The target is nuclear protein SET.

Target sequence: MFEVKECKYGKGIFATRDIKKGELIHEAPVIIAPRTEYKYLKNTMFMDYVFWWGKDNKDCALALGYGSLFNHSYKPNALYKHDFERKTINFFAHTPIEAGEEILINYNYDPDDDSPIWFDLI

Starting antibody Fv, with each chain numbered sequentially: VH: QVQLVQSGAEVKKPGASVKVSCKAFGYLSILYRIHWVRQAPGQGLEWVGWIDPQYGGIKYAQKFQGRVTMTRDTSISTAYMELSRLRSDDTAVYYCARGQGRLYPNILAVWGQGTMVTVSS VL: DIQMTQSPSSVSASVGDRVTIACRASQDVGFMLNWYQQRPGKAPQLLIYAADLLESGVPSRFSGSGSGTDFTLTINSLQPEDFATYYCQQSYSSSPTFGGGTKLEIK

Folding the sequences together gives this model.
């Protein structure tokens, strides 16, 4: 479905076939840490690879598998959702993705952002 | 260690424009969101907007929408804020400040020294 | 925009005192509330982030608490260098906003 390639921002995830809107791309298990451990990641490259975790976003999570390798766009073709029961972050196509396209997510949750892309899909 | 160094003080007349620069030094300094915050003399802090130099996103406070333009030149690790149609109540120190990566893009951990902009007739 | 209400606007205190500063958000911001210290003539500096996490190098006499809409900065045993202006700031939204500030002055 996808492969890892080198790109402008380091590694990236690229589709190897067409992916339909709503199709599951990757289910990434997570390692969850309390937010108090963030201070050990600050000013290291690793602080750009963790996600918010928990109902109130008070914890952080390292997405395993390929989960932390998706790059960012403010016009993403993919989105992610937390599964707190399974302890995974799941990645889905937001729009149809053609073979060869980079799969991009929006890293940030913002309740004031009126972009429909990362709030309206699930 | 990350540092943000801003351009020097400016004196402008009403109706003019001003462009303030913010040069980032240090590891990963250009890759994080740059905020602009101003402080009028004797007043509090007022958020103006941010630009994401790596990914190109921009957001302006509604009060400044239509008068502010934020740009960047990643080749020299520099962000810019331009404020047009200046008024006397735009007199303030203008700060740039850097966010903290993916989790905390709006936490302002590193600040420039500030640029005084004076608007007077 | 999320409005931040900070109180008191100023406080006079002596070295050794305990001071508490309050910040209220107009809506639930979770833990995404930060505190900044600004000494006269200087840029602000991050003091506490995500409600209660001390920035590197900040003395343990500073503490933060709260979640949702109500937050508190506490300074135990004030030192001469603590006389400054303090600002809260929500970082929950993509349009972060500041409280009006609290000026802490020597009595």
């Amino acid at each position: 479905m996808f492969e890892v390639k080198e790109c402008k921002y380091g590694k990236g995830i690229f589709a190897t076939r067409d992916i339909k809107k709503g199709e599951l791309i990757h289910e990434a298990p997570v390692i969850i840490a309390p937010r108090t451990e963030y201070k050990y990641l600050k000013n290291t490259m690793f602080m750009d690879y963790v996600f918010w975790w928990g109902k109130d976003n008070k914890d952080c999570a390292l997405a395993l598998g390929y989960g932390s390798l998706f790059n960012h766009s403010y016009k993403p073709n993919a989105l992610y959702k937390h599964d707190f029961e399974r302890k995974t972050i799941n990645f889905f196509a937001h729009t149809p993705i053609e073979a060869g396209e980079e799969i991009l997510i929006n890293y940030n949750y913002d309740p004031d952002d009126d972009s429909p892309i990362w709030f309206d899909l699930i | 260690q990350v540092q943000l160094v801003q351009s020097g003080a400016e004196v402008k007349k009403p109706g003019a424009s001003v462009k303030v620069s913010c040069k980032a030094f240090g590891y990963l300094s250009i890759l994080y969101r740059i905020h602009w915050v101003r402080q009028a003399p004797g007043q509090g802090l007022e958020w103006v907007g941010w630009i994401d130099p790596q990914y190109g996103g921009i957001k302006y406070a509604q009060k400044f929408q239509g008068r502010v333009t934020m740009t960047r030149d990643t080749s020299i690790s520099t962000a810019y804020m331009e404020l047009s149609r200046l008024r006397s109540d735009d007199t303030a120190v203008y700060y740039c400040a850097r966010g903290q990566g993916r989790l905390y893009p709006n936490i302002l951990a590193v600040w420039g020294q500030g640029t005084m902009v004076t608007v007077s007739s | 925009d999320i409005q931040m209400t900070q109180s008191p606007s100023s406080v006079s205190a002596s070295v050794g005192d305990r001071v508490t500063i309050a910040c209220r958000a107009s809506q639930d911001v979770g833990f995404m509330l930060n505190w900044y210290q600004q000494r006269p003539g200087k840029a602000p500096q991050l003091l506490i982030y995500a409600a209660d996490l001390l920035e590197s190098g900040v003395p343990s006499r500073f503490s933060g608490s709260g979640s949702g809409t109500d937050f508190t900065l506490t300074i135990n045993s004030l030192q001469p260098e603590d006389f400054a202006t303090y600002y809260c700031q929500q970082s929950y939204s993509s349009s972060p906003t500041f409280g009006g500030g609290t000026k802490l002055e020597i009595k």

All structures and outcomes here are computed predictions, not laboratory measurements.

## Mutant 1

VL Y49 grazes target Y38, K39 and K42, while VL L53 rests against target R35 and T36. Do VL Y49F and L53G leave binding intact?

No, predicted binding is severely impaired, and the starting design remains the parent sequence. No reliable pose emerges. Losing the hydroxyl, the leucine's packing or both could be responsible.

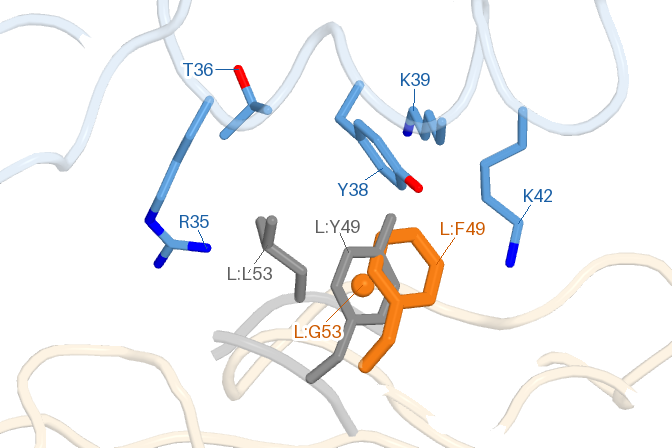
VL Y49F and L53G near target R35, T36, Y38 and K42, with old side chains gray, new ones orange and target residues blue. Throughout, dashed lines are the polar contacts of just the one model drawn; the text counts only contacts that most of the models share.

## Mutant 2

Weaker or stronger: the binder with VL Y49D, which replaces that same framework tyrosine beside target Y38, K39 and K42?

Weaker, by prediction, so it is dropped. The pose is uncertain, but the ring's bulk may matter more than a negative charge near the lysines.

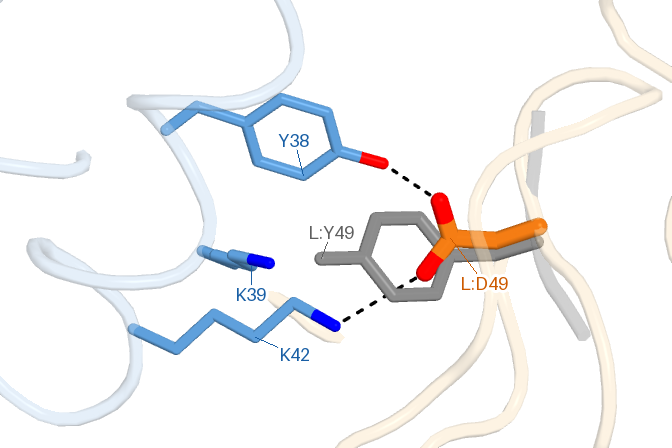
VL Y49D near target Y38, K39 and K42.

## Mutant 3

VL F31 lies against target R35, D56 and K58, and VL D52 forms a salt bridge with that arginine. State whether VL F31M with D52Q is favourable or unfavourable for binding.

Strongly unfavourable in the model, and neither is kept. No dependable pose results, perhaps because target R35 loses both an aromatic neighbour and a countercharge.

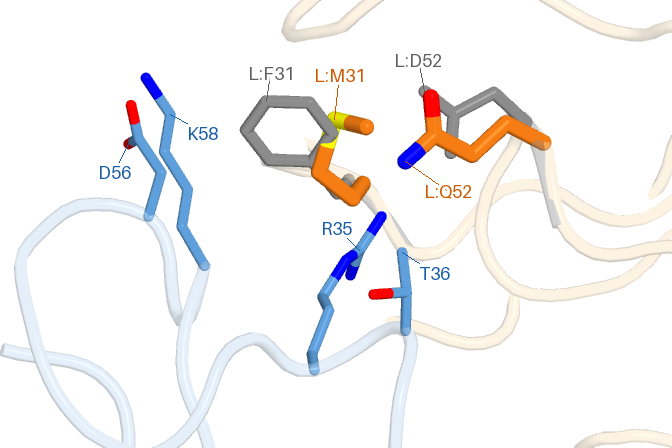
VL F31M and D52Q near target R35, D56 and K58.

## Mutant 4

VH Q54 meets target Y9 through packing and a backbone hydrogen bond; VH L103 sits among target Y38, V50, F51 and W52. Predict the outcome of VH Q54R and L103I on complex formation.

It is predicted to be favoured, and both mutations enter the parent sequence. VH R54 stays against target Y9 and adds a salt bridge to target D48. VH I103 keeps the hydrophobic contacts and gains a backbone hydrogen bond to target W52. Either addition could explain the gain.

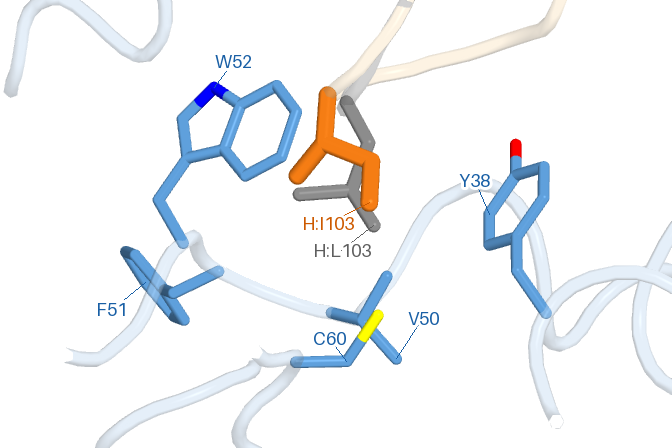
VH L103I among target Y38, V50, F51 and W52.

## Mutant 5

VH R54 contacts target Y9 and D48, VH P105 skims target N108, and VL S94 hydrogen-bonds to target D110. Do VH R54N, VH P105E and VL S94P leave binding intact?

No, modelled binding falls sharply, and all are discarded. The pose is unresolved. Removing one proline and adding another may reshape two loops, besides costing polar contacts.

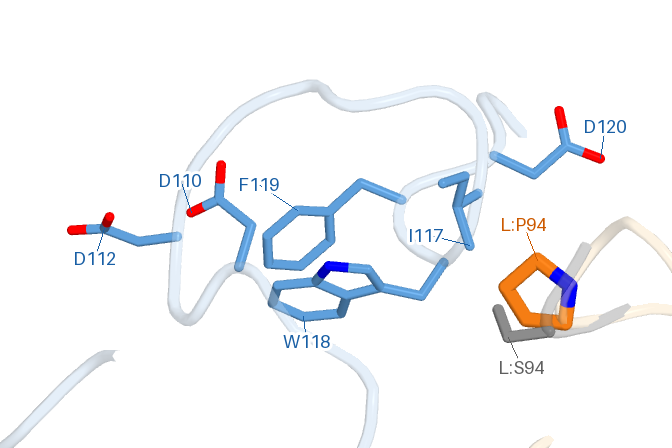
VL S94P near target D110, D112 and W118.

## Mutant 6

VH G57 only just reaches target Y74. Weaker or stronger: the binder with VH G57M?

Much weaker in the prediction, so glycine stays. With no trustworthy pose, one can only infer that methionine crowds the site or strains CDR-H2.

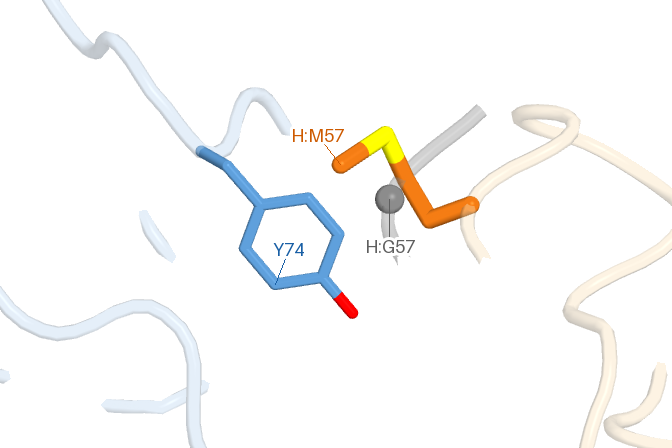
VH G57M beside target Y74.

## Mutant 7

VH L28 leans on target N43 and T44, VH R54 contacts target Y9 and D48, and VH I107 has no lasting contact. Are VH L28T, R54Q and I107V together favourable or unfavourable for binding?

Neither; they look neutral in the model, and the parent sequence stands. VH T28 and V107 make no stable contact, while VH Q54 keeps only target Y9. A new backbone hydrogen bond between VH R102 and target M47 may offset the losses.

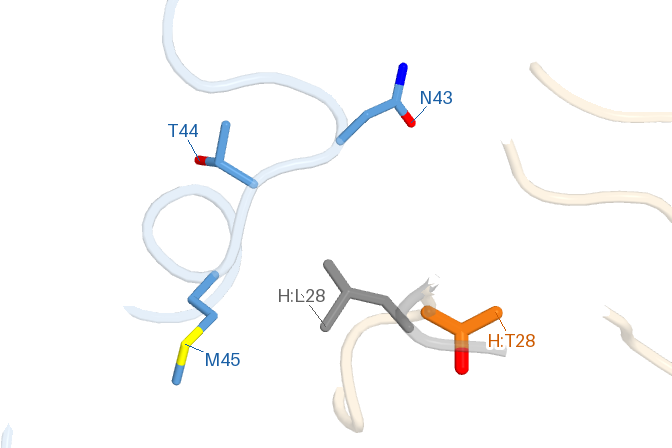
VH L28T near target N43, T44 and M45.

## Mutant 8

VH Y27 and L28 both touch target N43. VH R102 hydrogen-bonds to target Y107 and the backbone of target D48 and Y49. Predict the outcome of VH Y27N, L28M and R102W on complex formation.

It is predicted to be disfavoured, so none is retained. VH N27 and M28 leave target N43. VH W102 lies against target D48 and Y107 without those hydrogen bonds, and VH R54 loses its salt bridge. Tryptophan probably cannot replace arginine's several donors, though the CDR-H1 mutations may contribute.

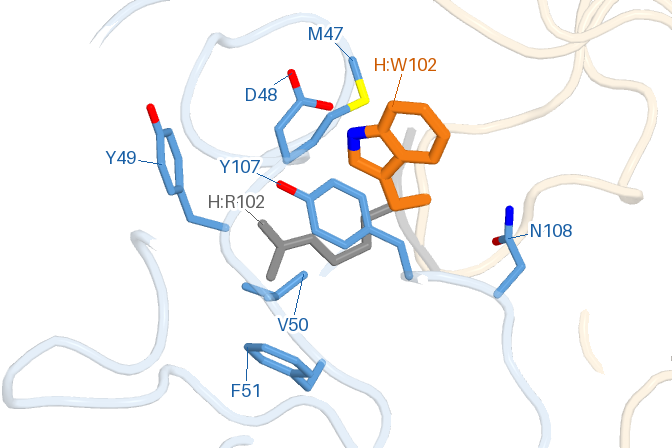
VH R102W near target D48, Y49, F51 and Y107.

## Mutant 9

VH L31 has no consistent partner, while VH R54 engages target Y9 and D48. Do VH L31N and R54Q leave binding intact?

Yes, predicted binding is essentially untouched, and the parent sequence is kept. The pose shifts, VH N31 brushes target D48 and Y107, and VH Q54 retains target Y9. The salt bridge seems dispensable in this combination.

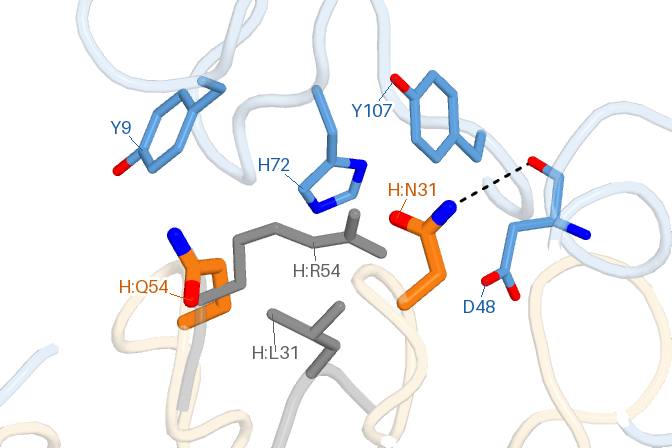
VH R54Q and L31N near target Y9, D48 and Y107.

## Mutant 10

VH L28 touches target N43 and T44, VH Y104 meets target Y38 and W52, and VL M32 shares that tryptophan. Weaker or stronger: the binder with VH L28I, VH Y104F and VL M32K?

Neither, by prediction, and none is carried forward. In a shifted pose, VH I28 disengages, VH F104 adds target M47, and VL K32 still meets target W52, presumably through its hydrocarbon stem. Gains and losses may cancel.

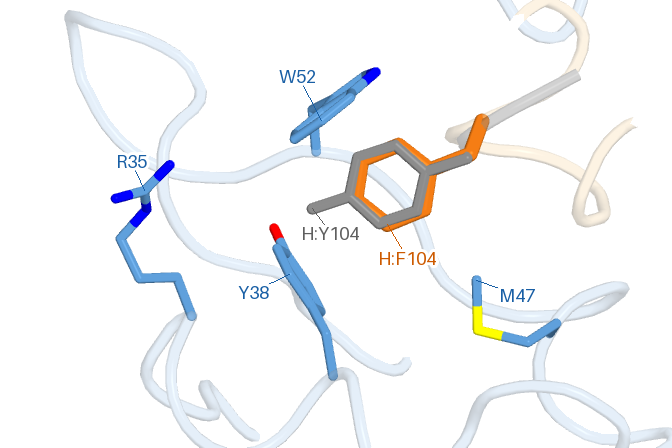
VH Y104F near target Y38, M47 and W52.

## Mutant 11

VL L53 contacts target T36, and VL E55 forms a salt bridge with target K42. State whether VL L53I with E55S is favourable or unfavourable for binding.

Strongly unfavourable, as computed, so both are dropped. No clear pose is found. Serine cannot supply the countercharge, a plausible cause, although isoleucine's branching may also fit poorly.

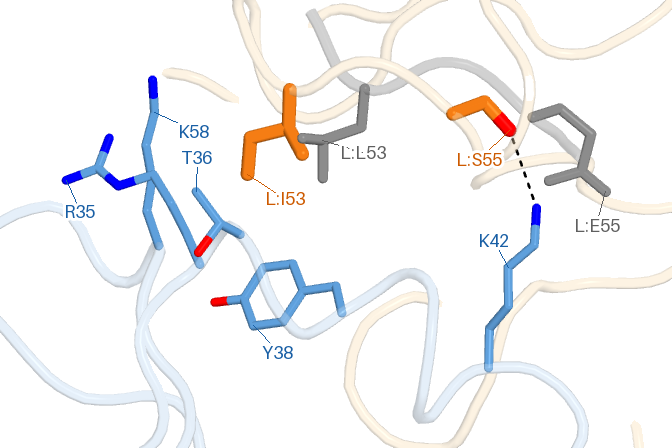
VL L53I and E55S near target R35, T36 and K42.

## Mutant 12

Predict the outcome on complex formation of VH L28T and R54K, which alter the contacts with target N43 and T44 and with target Y9 and D48, respectively.

They are predicted to leave it about the same, and are not adopted. VH T28 loses its contacts, and VH K54 keeps target Y9 but not the salt bridge. New packing between VH Q100 and target Y38 may compensate.

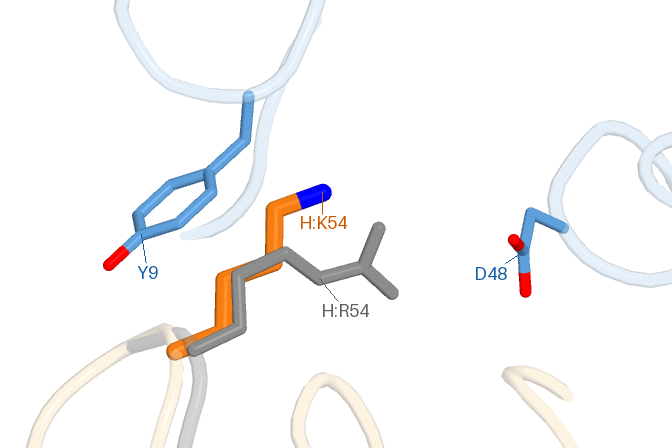
VH R54K near target Y9 and D48.

## Mutant 13

VH I103 and Y104 cover the patch around target Y38 and W52, while VL Y92 rests on target P111. Do VH I103D, VH Y104V and VL Y92F leave binding intact?

No, expected binding is far weaker, and the parent sequence stands. There is no credible pose. Placing a charge on a hydrophobic patch while removing a ring is probably costly, but no mutation is isolated.

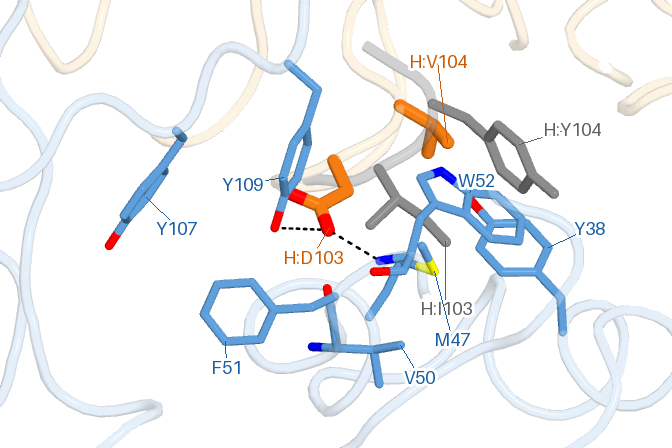
VH I103D and Y104V near target Y38, V50, F51 and W52.

## Mutant 14

VH I103 contacts target Y38, V50, F51 and W52, with a backbone hydrogen bond to the last. Weaker or stronger: the binder with VH I103L?

Stronger in the model, so leucine returns to the parent sequence. It keeps the same neighbours without the hydrogen bond, and VH Y55 and P105 now reach target Y109, suggesting a better fit. Only VH Q54R now differs from the start, so it accounts for the net gain, although replacing it alongside other mutations can look neutral.

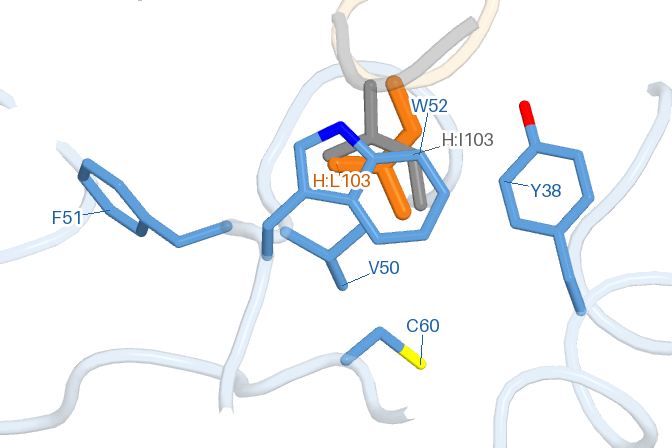
VH I103L among target Y38, V50, F51 and W52.

## Mutant 15

VH P53 grazes target Y9, VH Y104 meets target Y38 and W52, and VH A109 has no regular contact. State whether VH P53M, Y104F and A109D together are favourable or unfavourable for binding.

Favourable, by prediction, and all join the parent sequence. VH D109 forms a salt bridge with target K42, VH F104 adds target M47, and VH M53 makes no lasting contact. VH S29, I30 and L31 also engage target D48. Charge pairing and hydrophobic packing may both help, but the credit cannot be divided.

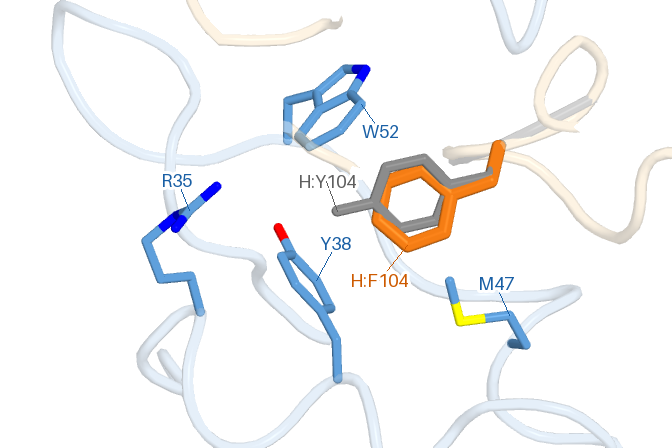
VH Y104F beside target R35, Y38, M47 and W52.

## Mutant 16

VH S29 hydrogen-bonds to target D48, and VL E55 pairs with target K42. Predict the outcome of VH S29Y and VL E55Y on complex formation.

It is predicted to be strongly disfavoured, and neither is kept. VH Y29 bonds instead to the backbone of target N43, while VL Y55 hardly reaches target K42. The tyrosines apparently cannot make up for two lost interactions with charged residues.

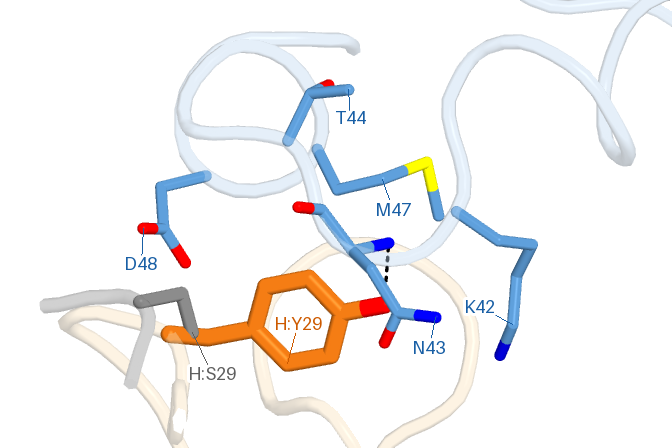
VH S29Y near target K42, N43 and D48.

## Mutant 17

VH F104 nestles against target Y38, M47 and W52. Does VH F104D leave binding intact?

No, it impairs predicted binding, so phenylalanine stays. VH D104 merely brushes target Y38; a short, charged side chain probably cannot cover this hydrophobic surface.

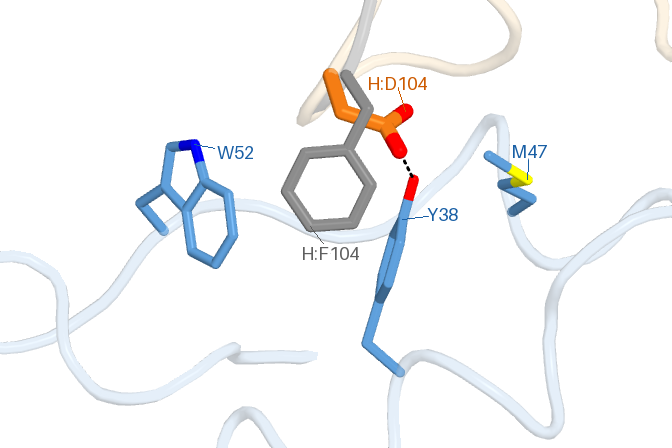
VH F104D near target Y38, M47 and W52.

## What SET wants from a binder

The best design is mutant 15, carrying VH P53M, Q54R, Y104F and A109D. It is predicted to bind far better than the start, with moderate confidence in its interface.

Its sequence: VH: QVQLVQSGAEVKKPGASVKVSCKAFGYLSILYRIHWVRQAPGQGLEWVGWIDMRYGGIKYAQKFQGRVTMTRDTSISTAYMELSRLRSDDTAVYYCARGQGRLFPNILDVWGQGTMVTVSS VL: DIQMTQSPSSVSASVGDRVTIACRASQDVGFMLNWYQQRPGKAPQLLIYAADLLESGVPSRFSGSGSGTDFTLTINSLQPEDFATYYCQQSYSSSPTFGGGTKLEIK

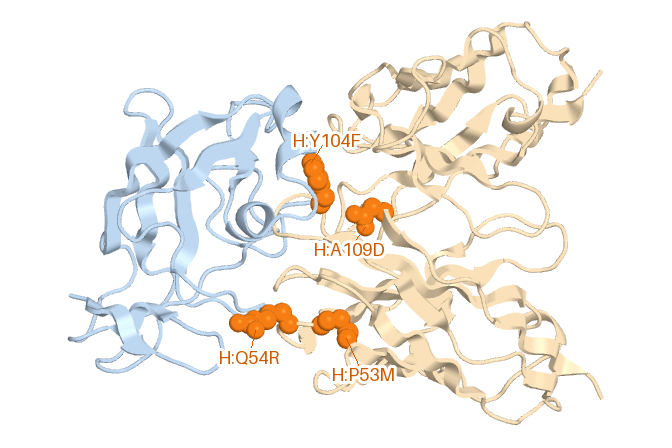
The whole final complex, with the target pale blue, the binder pale orange and side chains that differ from the start as orange spheres.

The predictions favour hydrophobic CDR-H3 residues against target Y38, M47, V50, F51 and W52: leucine over isoleucine at VH 103, and an aromatic ring at VH 104. Around target D48 they favour hydrogen-bond donors, supplied by VH S29 and R102, with arginine at VH 54 beside target Y9. Acidic residues suit the target's positive charges, with VL D52 facing target R35, and VL E55 and VH D109 facing target K42.

VH 28 appears tolerant. Single mutations argue against aspartate at VH 104 or VL 49, and methionine at VH 57. Combined mutations suggest, less directly, avoiding a charge at VH 103, tryptophan at VH 102, or loss of the acids at VL 52 and 55.